How do you grip a surface made largely of loops and charges? Our target, a bacterial EVE domain-containing protein, presents lysines and arginines alongside glutamates and asparagines. Water already suits these groups well, so a binder has to repay the cost of displacing it with matched charges, hydrogen bonds and close packing.

Here is the target: MENYYLLKTEPSEYSYDDLEKEGRTVWNGVKNPLAQKFIKSMKPKDKVFIYHSGKEKAIVGLGEVISEPYLDENNLYVVDIKPLKRLKLLTLKEIKSITDFKDFYLVRMPRLSVMPVPENLVKLILEKSDGG

And here is the starting minibinder, 80 residues long: QSFEEFLQQVRRYYDEQGDDGPLDDEELKDYAEILQKKFGVELSDEQIQQFVEFVKEIQAEERAQRPPRFGAAYRRRRQQ

This is the structural model for those sequences.
Amino acid sequence: MENYYLLKTEPSEYSYDDLEKEGRTVWNGVKNPLAQKFIKSMKPKDKVFIYHSGKEKAIVGLGEVISEPYLDENNLYVVDIKPLKRLKLLTLKEIKSITDFKDFYLVRMPRLSVMPVPENLVKLILEKSDGG
Amino acid sequence: QSFEEFLQQVRRYYDEQGDDGPLDDEELKDYAEILQKKFGVELSDEQIQQFVEFVKEIQAEERAQRPPRFGAAYRRRRQQ
Repeated sequence: MENYYLLKTEPSEYSYDDLEKEGRTVWNGVKNPLAQKFIKSMKPKDKVFIYHSGKEKAIVGLGEVISEPYLDENNLYVVDIKPLKRLKLLTLKEIKSITDFKDFYLVRMPRLSVMPVPENLVKLILEKSDGG
Repeated sequence: QSFEEFLQQVRRYYDEQGDDGPLDDEELKDYAEILQKKFGVELSDEQIQQFVEFVKEIQAEERAQRPPRFGAAYRRRRQQ
């Protein structure tokens, strides 16, 4: 029983290409309390959509949580993740055009960088971006 | 509530909204719409543009002050 989350990153700072080259990373630097709560809910085998903020504004790839949440040196919860597969881009503009997403955190809380993705929305994202 | 009071609330509330950024002009206009509902205000088109510039200044200040980041090795491999 895996859950899906969405993680935002500025690709000029850390991109899905970087994740693929490294094979894994620690997803750190998230200090917002709500985002921290979501990180603390993650478990190994949970899936993560990687979203490129900035100019691209799109879901670009899928990754997987490979650790329990743990505290880093700054006393913030983090998880380790690995890449799974690159996806066909699904842009924020496309997402906003779909009524099912109107209450999704990505749309209604633009500054939130870690969020759960409800199962029905996971299905929609994968239909549009993974062979769909 | 005055436009200045709205901007003061936006600044005070900024960190509670999250830590993703910077948002661009289009995203900031959507953000303005969200905050108008939250604080019960209506903004003119001119005020929305002033809001956008105001938040851009906050974003610039935050980036200058904010430590990162991804991974223990992140500093060495930052955006290879």

At the outset, the binder's first long loop and neighboring helices gather around the target's Arg111, while a later loop reaches the target's Trp27 and Asn28. Every structure and binding effect we discuss comes from computation, not experiment. Each round changes the best design so far, which we call the template.

We begin with R66F, R78E and Q79H, at three binder positions with no lasting hold on the target. Predicted affinity stays about the same, so we keep the template. The pose shifts, but Phe66 only grazes the target's Lys31 and the other two remain unengaged, which may explain the indifference.

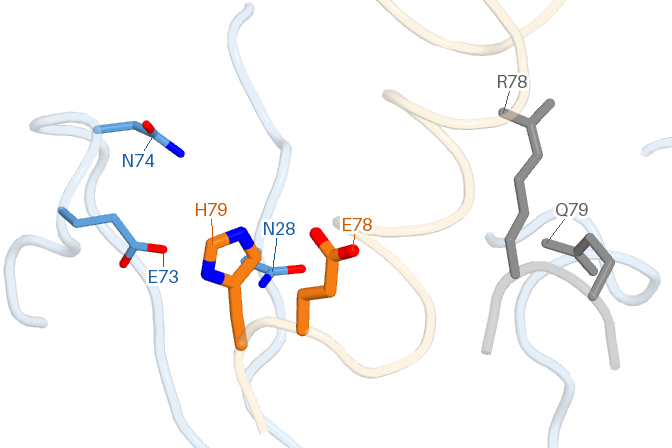
Q79H and R78E near the target's Asn28, Glu73 and Asn74, with the old binder laid onto the new pose, old side chains gray, new ones orange and target residues blue. Throughout, dashed lines are the polar contacts of just the one model drawn; the text follows the consensus of the predictions, so the two can differ.

Round two makes G18M and D19F. The backbone of Gly18 hydrogen-bonds to the target's Arg111, and Asp19 bonds to its Lys31, Asn32, Arg111 and Ser113. The pair is predicted to impair binding. No reliable pose emerges; perhaps the loop, in this setting, misses the aspartate's polar network.

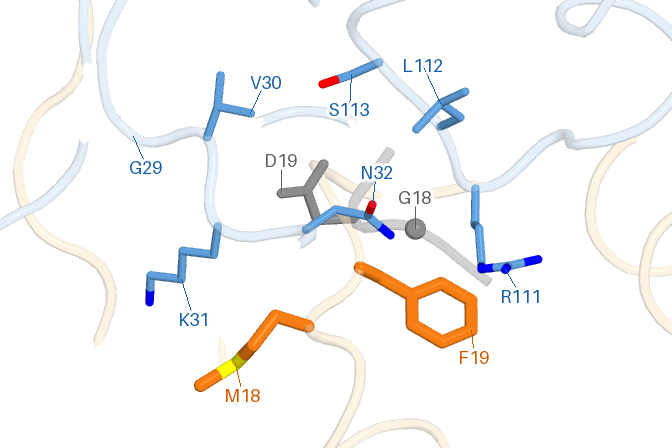
D19F and G18M with the target's Lys31, Asn32, Arg111 and Ser113.

Next come V55H and R78K, where neither old residue steadily touches the target. The modelled interaction gets stronger, and this becomes the template. His55 brushes the target's Arg111, while Lys78 stays unengaged. Elsewhere, the binder's Pro22 and Arg63 pick up the target's Glu10, and Gln17 bonds to its Asn32, although Tyr14 and Gly18 lose hydrogen bonds to Arg111. The benefit may lie in this resettling, and neither change can claim it alone.

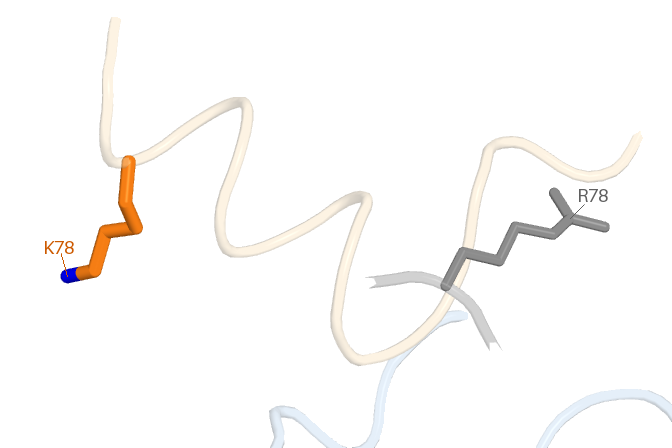
R78K, with the old binder laid onto the new pose and no target residue near enough to draw.

Now take E16L, I34F and A72M. Ile34 rests against the target's Pro110, while Glu16 and Ala72 just skim its Pro33 and Glu22. Predicted affinity falls. Leu16 gains a backbone bond to the target's Asn32, but Met72 only grazes Thr25, and Phe34 leaves Pro110 for a glancing touch on Arg108. The ring may be too bulky there.

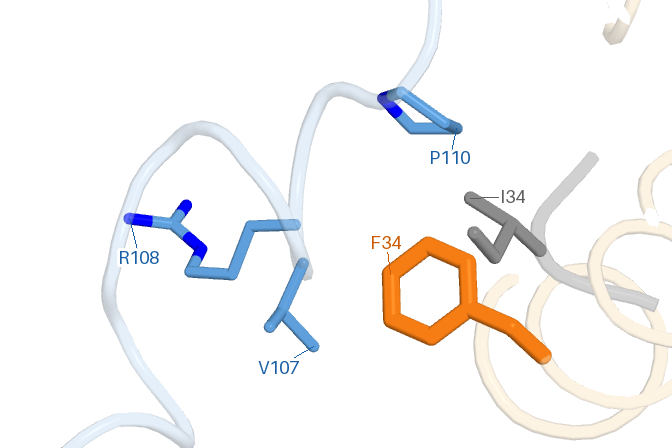
I34F beside the target's Val107, Arg108 and Pro110.

Round five tries Y31E, I34V and P67V. Tyr31 lies against the target's Pro110 and Arg111, Ile34 against Pro110, and Pro67 against Asn74. Predicted binding is essentially unchanged, and the template stays. All three replacements keep those partners, and Val34 adds the target's Arg108, so this patch seems to accept smaller side chains that preserve the packing.

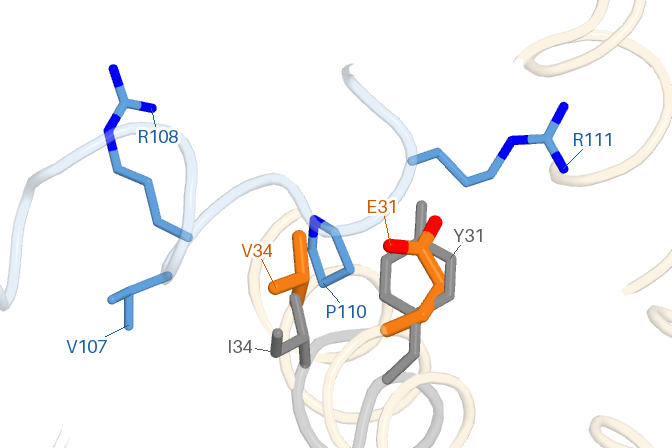
Y31E and I34V with the target's Arg108, Pro110 and Arg111.

What about Q17N, D24W and R66Y? Gln17 makes a backbone bond to the target's Asn32, while Asp24 and Arg66 now form salt bridges with its Lys57 and Glu13. The modelled interaction gets much weaker. There is no trustworthy pose to inspect, but removing two charge pairs at once is a plausible cause.

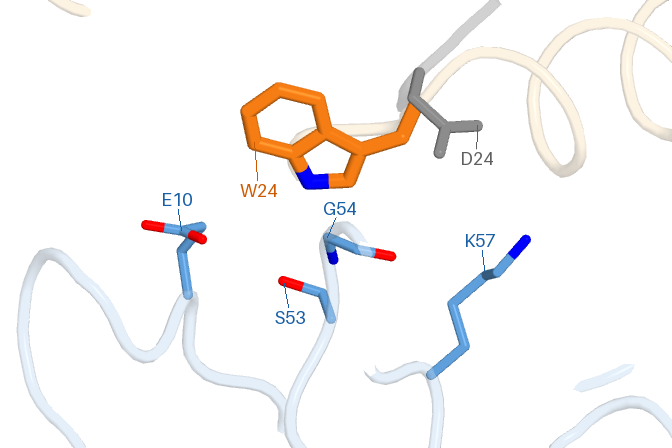
D24W near the target's Glu10, Ser53, Gly54 and Lys57.

Round seven combines Y14D, D20Q and E62K. The binder's Tyr14 leans on the target's Arg111, Glu62 pairs with that arginine, and Asp20 contacts the target's Asn32 and Ser113. Predicted affinity holds roughly level, and nothing is carried forward. Lys62 puts a like charge near Arg111, but Asp14 supplies a new salt bridge to it, and Gln20 bonds to the target's Arg111 and Ser53. Gains and losses may simply cancel.

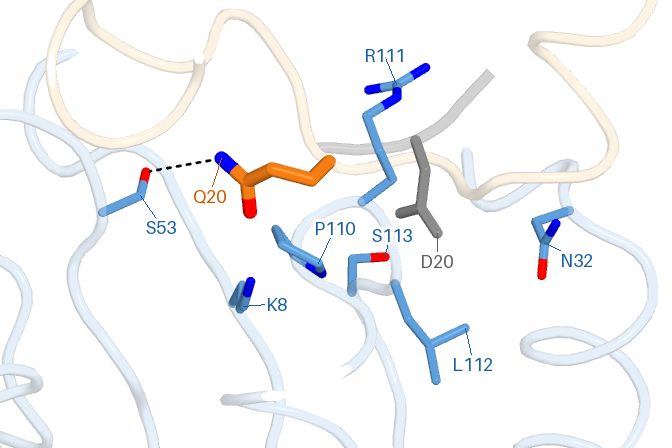
D20Q with the target's Asn32, Ser53, Arg111 and Ser113.

We turn to D24E, R63A and R66K, where the old residues form salt bridges with the target's Lys57, Glu10 and Glu13, respectively. These changes are predicted to impair binding. All three bridges vanish, and Glu24 ends up against the target's Gly54, near the like-charged Glu10. Keeping a charge is apparently not enough when reach and shape differ.

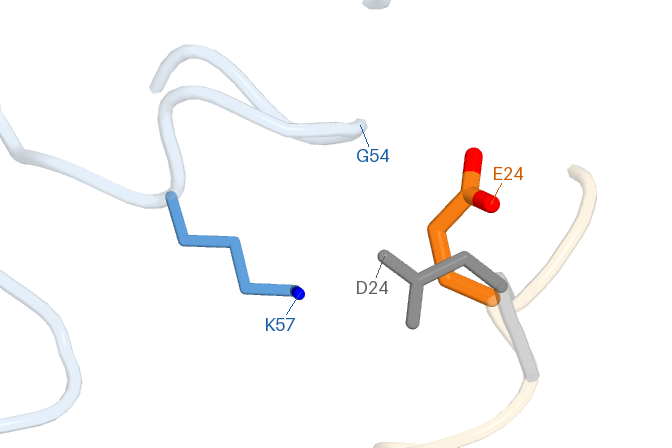
D24E beside the target's Gly54 and Lys57.

Round nine brings E26R, P68M and R69H. Glu26 pairs with the target's Lys57, Pro68 skims Asn28, and Arg69 bonds to the Asn28 backbone while lying against Gly29. Predicted affinity falls sharply. Without a dependable pose, we can only suspect the charge reversal facing the lysine and the loss of the arginine's bond.

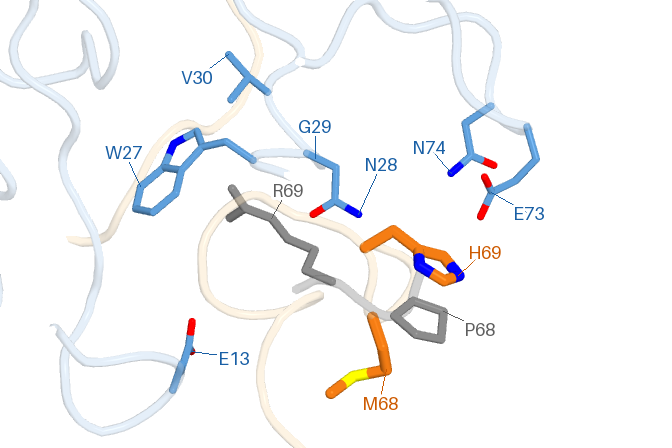
R69H and P68M near the target's Trp27, Asn28 and Gly29.

Back in the first loop, we have D20E, G21D and L23Y. Asp20 bonds to the target's Ser113 and touches Asn32, Gly21 grazes Arg111, and Leu23 sits on Pro110. The modelled interaction is far weaker. The complex has no convincing arrangement, possibly because this loop cannot fit three larger side chains along with an extra negative charge.

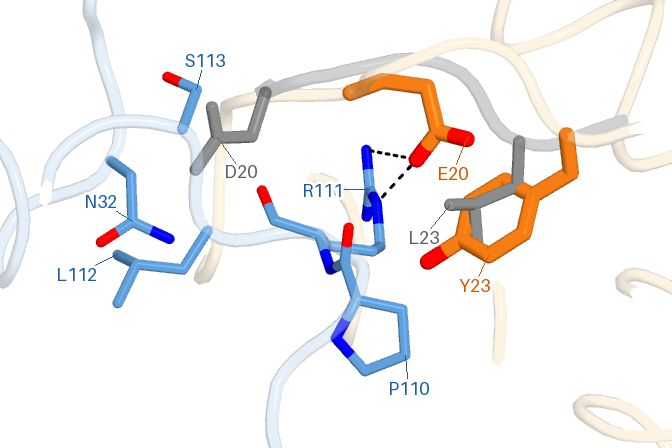
D20E and L23Y with the target's Asn32, Pro110, Arg111 and Ser113.

Round eleven pairs P22Q with E62S. Pro22 rests on the target's Glu10, and Glu62 forms its bridge to Arg111. Predicted affinity drops. Gln22 keeps Glu10 and adds a backbone bond, but Ser62 loses touch, and the binder's Phe70 leaves the target's Trp27. Unlike round seven, no new acid replaces the lost bridge, which may matter.

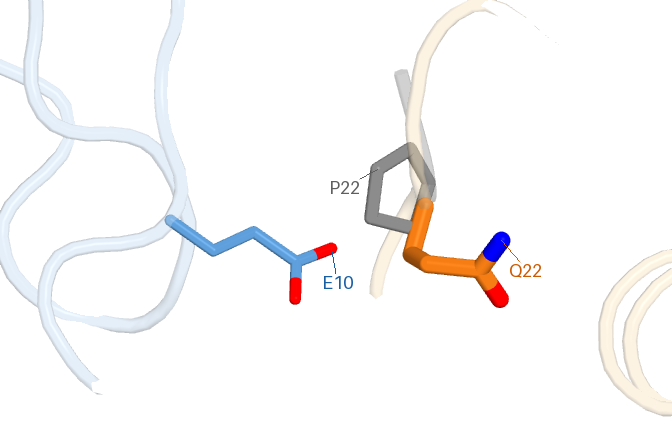
P22Q beside the target's Glu10.

Consider E16P, E27D and R66I. Glu16 skims the target's Pro33, Glu27 lies along Lys57, and Arg66 pairs with Glu13. This set is predicted to impair binding severely. No pose is secure, but proline can disrupt a helix, aspartate has less reach than glutamate, and isoleucine cannot form a salt bridge.

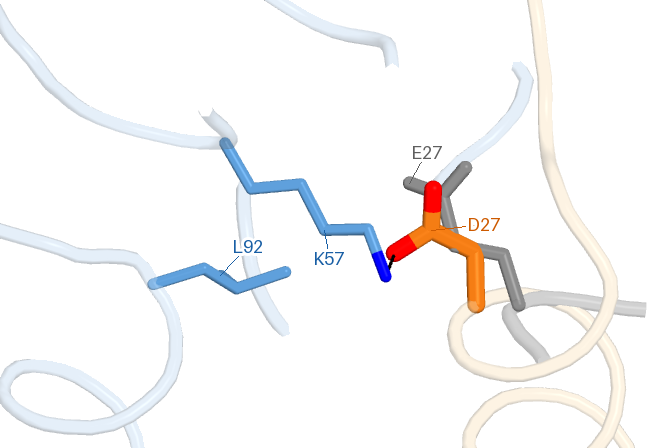
E27D near the target's Lys57 and Leu92.

Round thirteen makes Y14L, D24K and E62K. The binder's Tyr14 and Glu62 both engage the target's Arg111, and Asp24 engages its Lys57. Predicted affinity plunges. The binder finds no reliable placement, plausibly because two attractions become repulsions with no compensating acid at position 14.

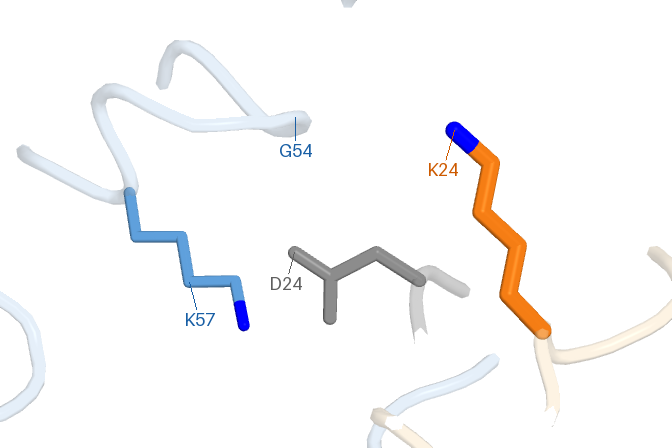
D24K with the target's Gly54 and Lys57.

Next are E27S, R63K and Y74W, whose old residues meet the target's Lys57, Glu10 and Val26, respectively. The modelled interaction weakens greatly. Ser27 now touches the target's Pro110, Trp74 moves to Arg24, and Lys63 only brushes Glu10 and Glu13. The binder's Pro22 loses Glu10 as well, so the new contacts seem poor substitutes for the old.

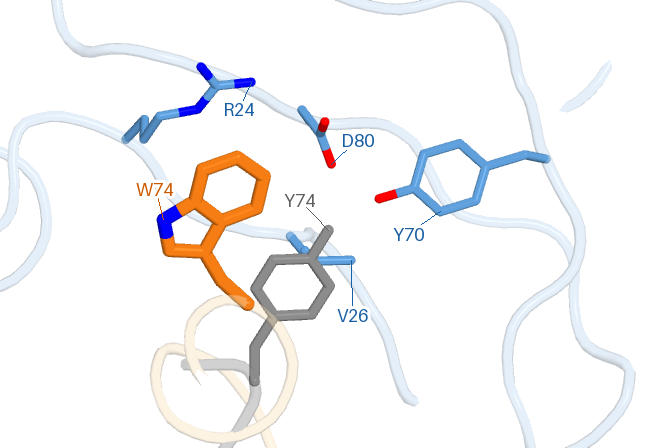
Y74W among the target's Arg24, Val26, Tyr70 and Asp80.

Round fifteen tests Y14W, R69Q and R75Y. The binder's Tyr14 rests on the target's Arg111, Arg69 holds Asn28 and Gly29, and Arg75 pairs with Glu22. Predicted affinity falls a long way. Trp14 keeps its partner, but Gln69 hardly reaches the target, Tyr75 disengages, and the binder's Pro22 and Arg63 both release the target's Glu10. Those lost polar links probably account for much of the fall.

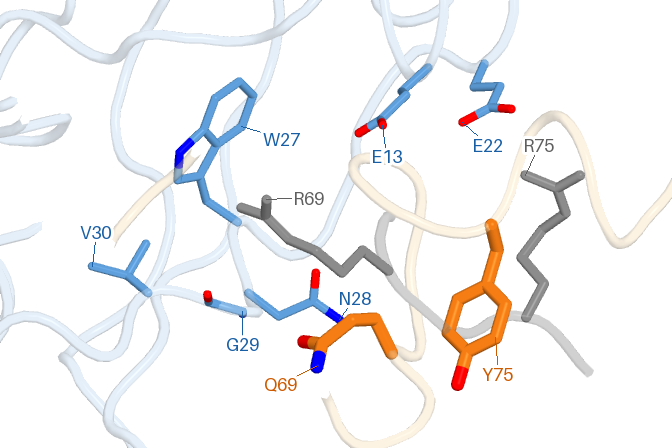
R69Q and R75Y with the target's Glu22, Asn28 and Gly29.

Then we have G18M with R63F. Gly18 lightly touches the target's Asn32, Pro33 and Arg111, and Arg63 bridges to Glu10. Together they are predicted to impair binding. In a shifted pose, Met18 lies against the target's Arg111, but neither Phe63 nor Pro22 holds Glu10. That loss may outweigh the added packing.

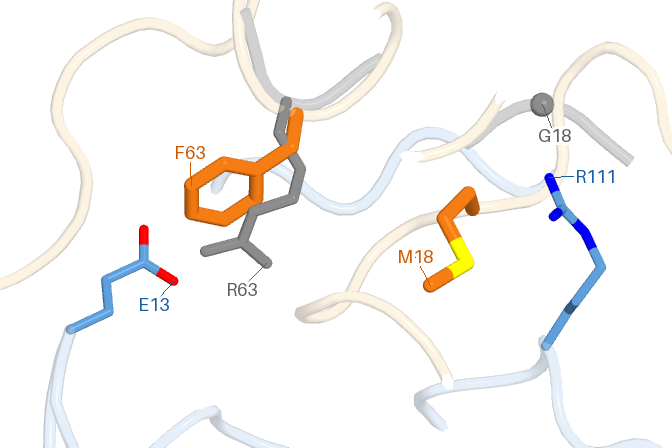
G18M and R63F with the target's Glu13 and Arg111, the old binder laid onto the new pose.

Round seventeen makes G18M, D19F and G21V. In this template all three old residues touch the target only lightly, around its Lys31, Asn32, Pro33 and Arg111. Predicted affinity rises sharply, and we have a new template. Met18 settles against the target's Lys31, and Phe19 against Asn32 and Arg111. Val21 nestles among the target's Lys8, Arg111 and Ser113, with a backbone bond to the arginine. Lysine and arginine have hydrocarbon stems, and covering them likely helps. Why the contrast with round two? Val21 is new, but the template also differs, with Asp19 already stripped of its hydrogen bonds, so we cannot credit the valine alone.

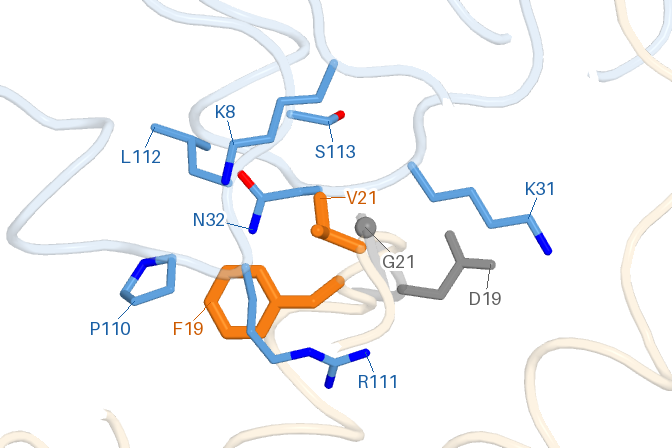
D19F and G21V with the target's Lys8, Asn32, Arg111 and Ser113.

Round eighteen applies L23P, E27R and A72V. Leu23 covers the target's Pro110 and Arg111, Glu27 lies along Lys57, and Ala72 skims Glu22. The modelled interaction gets much weaker. No credible pose results; proline may distort the loop, and the new arginine may repel the target's lysine.

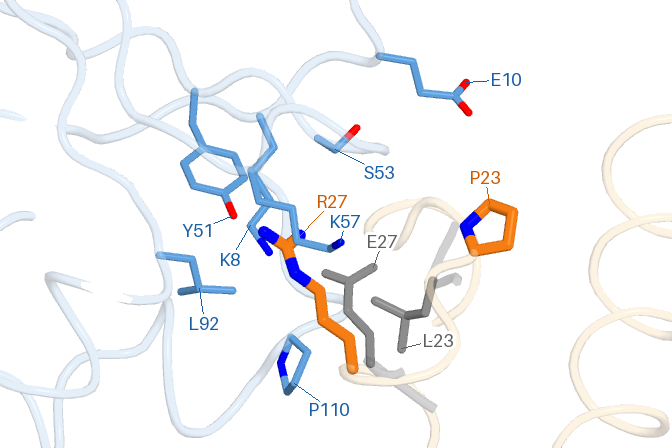
E27R and L23P near the target's Lys57 and Pro110, with the variant laid onto the earlier design's pose.

The best design overall is therefore the one from round seventeen, carrying G18M, D19F, G21V, V55H and R78K, with predicted binding far stronger than at the start: QSFEEFLQQVRRYYDEQMFDVPLDDEELKDYAEILQKKFGVELSDEQIQQFVEFHKEIQAEERAQRPPRFGAAYRRRKQQ

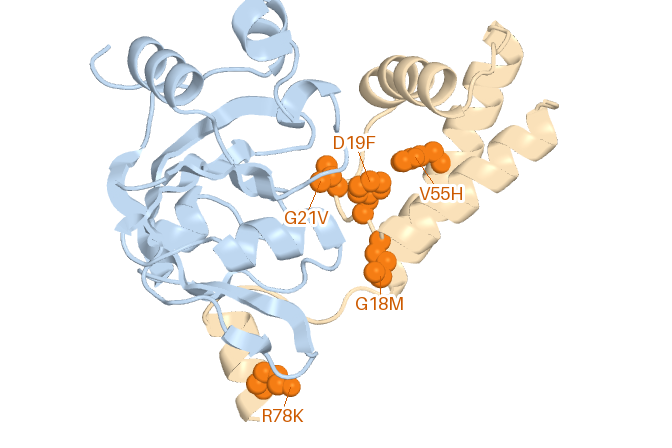
The final complex, with the target pale blue, the binder pale orange and side chains that differ from the start as orange spheres.

So what does this target want? Since changes always came in groups, preferences at single positions remain inferences. The predictions favor a largely hydrophobic cover around the target's Arg111 and its neighbors: the binder's Met18, Phe19 and Val21 together, supported by Tyr14, Leu23 and His55. Against the target's Pro110, position 34 appears to suit a compact branched side chain, while position 31 tolerates tyrosine or glutamate.

Around that center, the predictions favor matched charges. The binder's Asp24 and Glu27 face the target's Lys57, Asp30 faces Lys96, and an acid such as Glu62 faces Arg111. The binder's Arg63 and Arg66 answer the target's Glu10 and Glu13. Farther along, its Arg69, Phe70 and Tyr74 hold the target's stretch from Val26 to Gly29.

The modelled results argue against positive charges facing the target's Lys57, new prolines at binder positions 16 and 23, and giving up the arginines at 63, 66 and 69. Even swaps of aspartate for glutamate, or arginine for lysine, deserve caution at these charge pairs, where geometry seems to count as well as charge.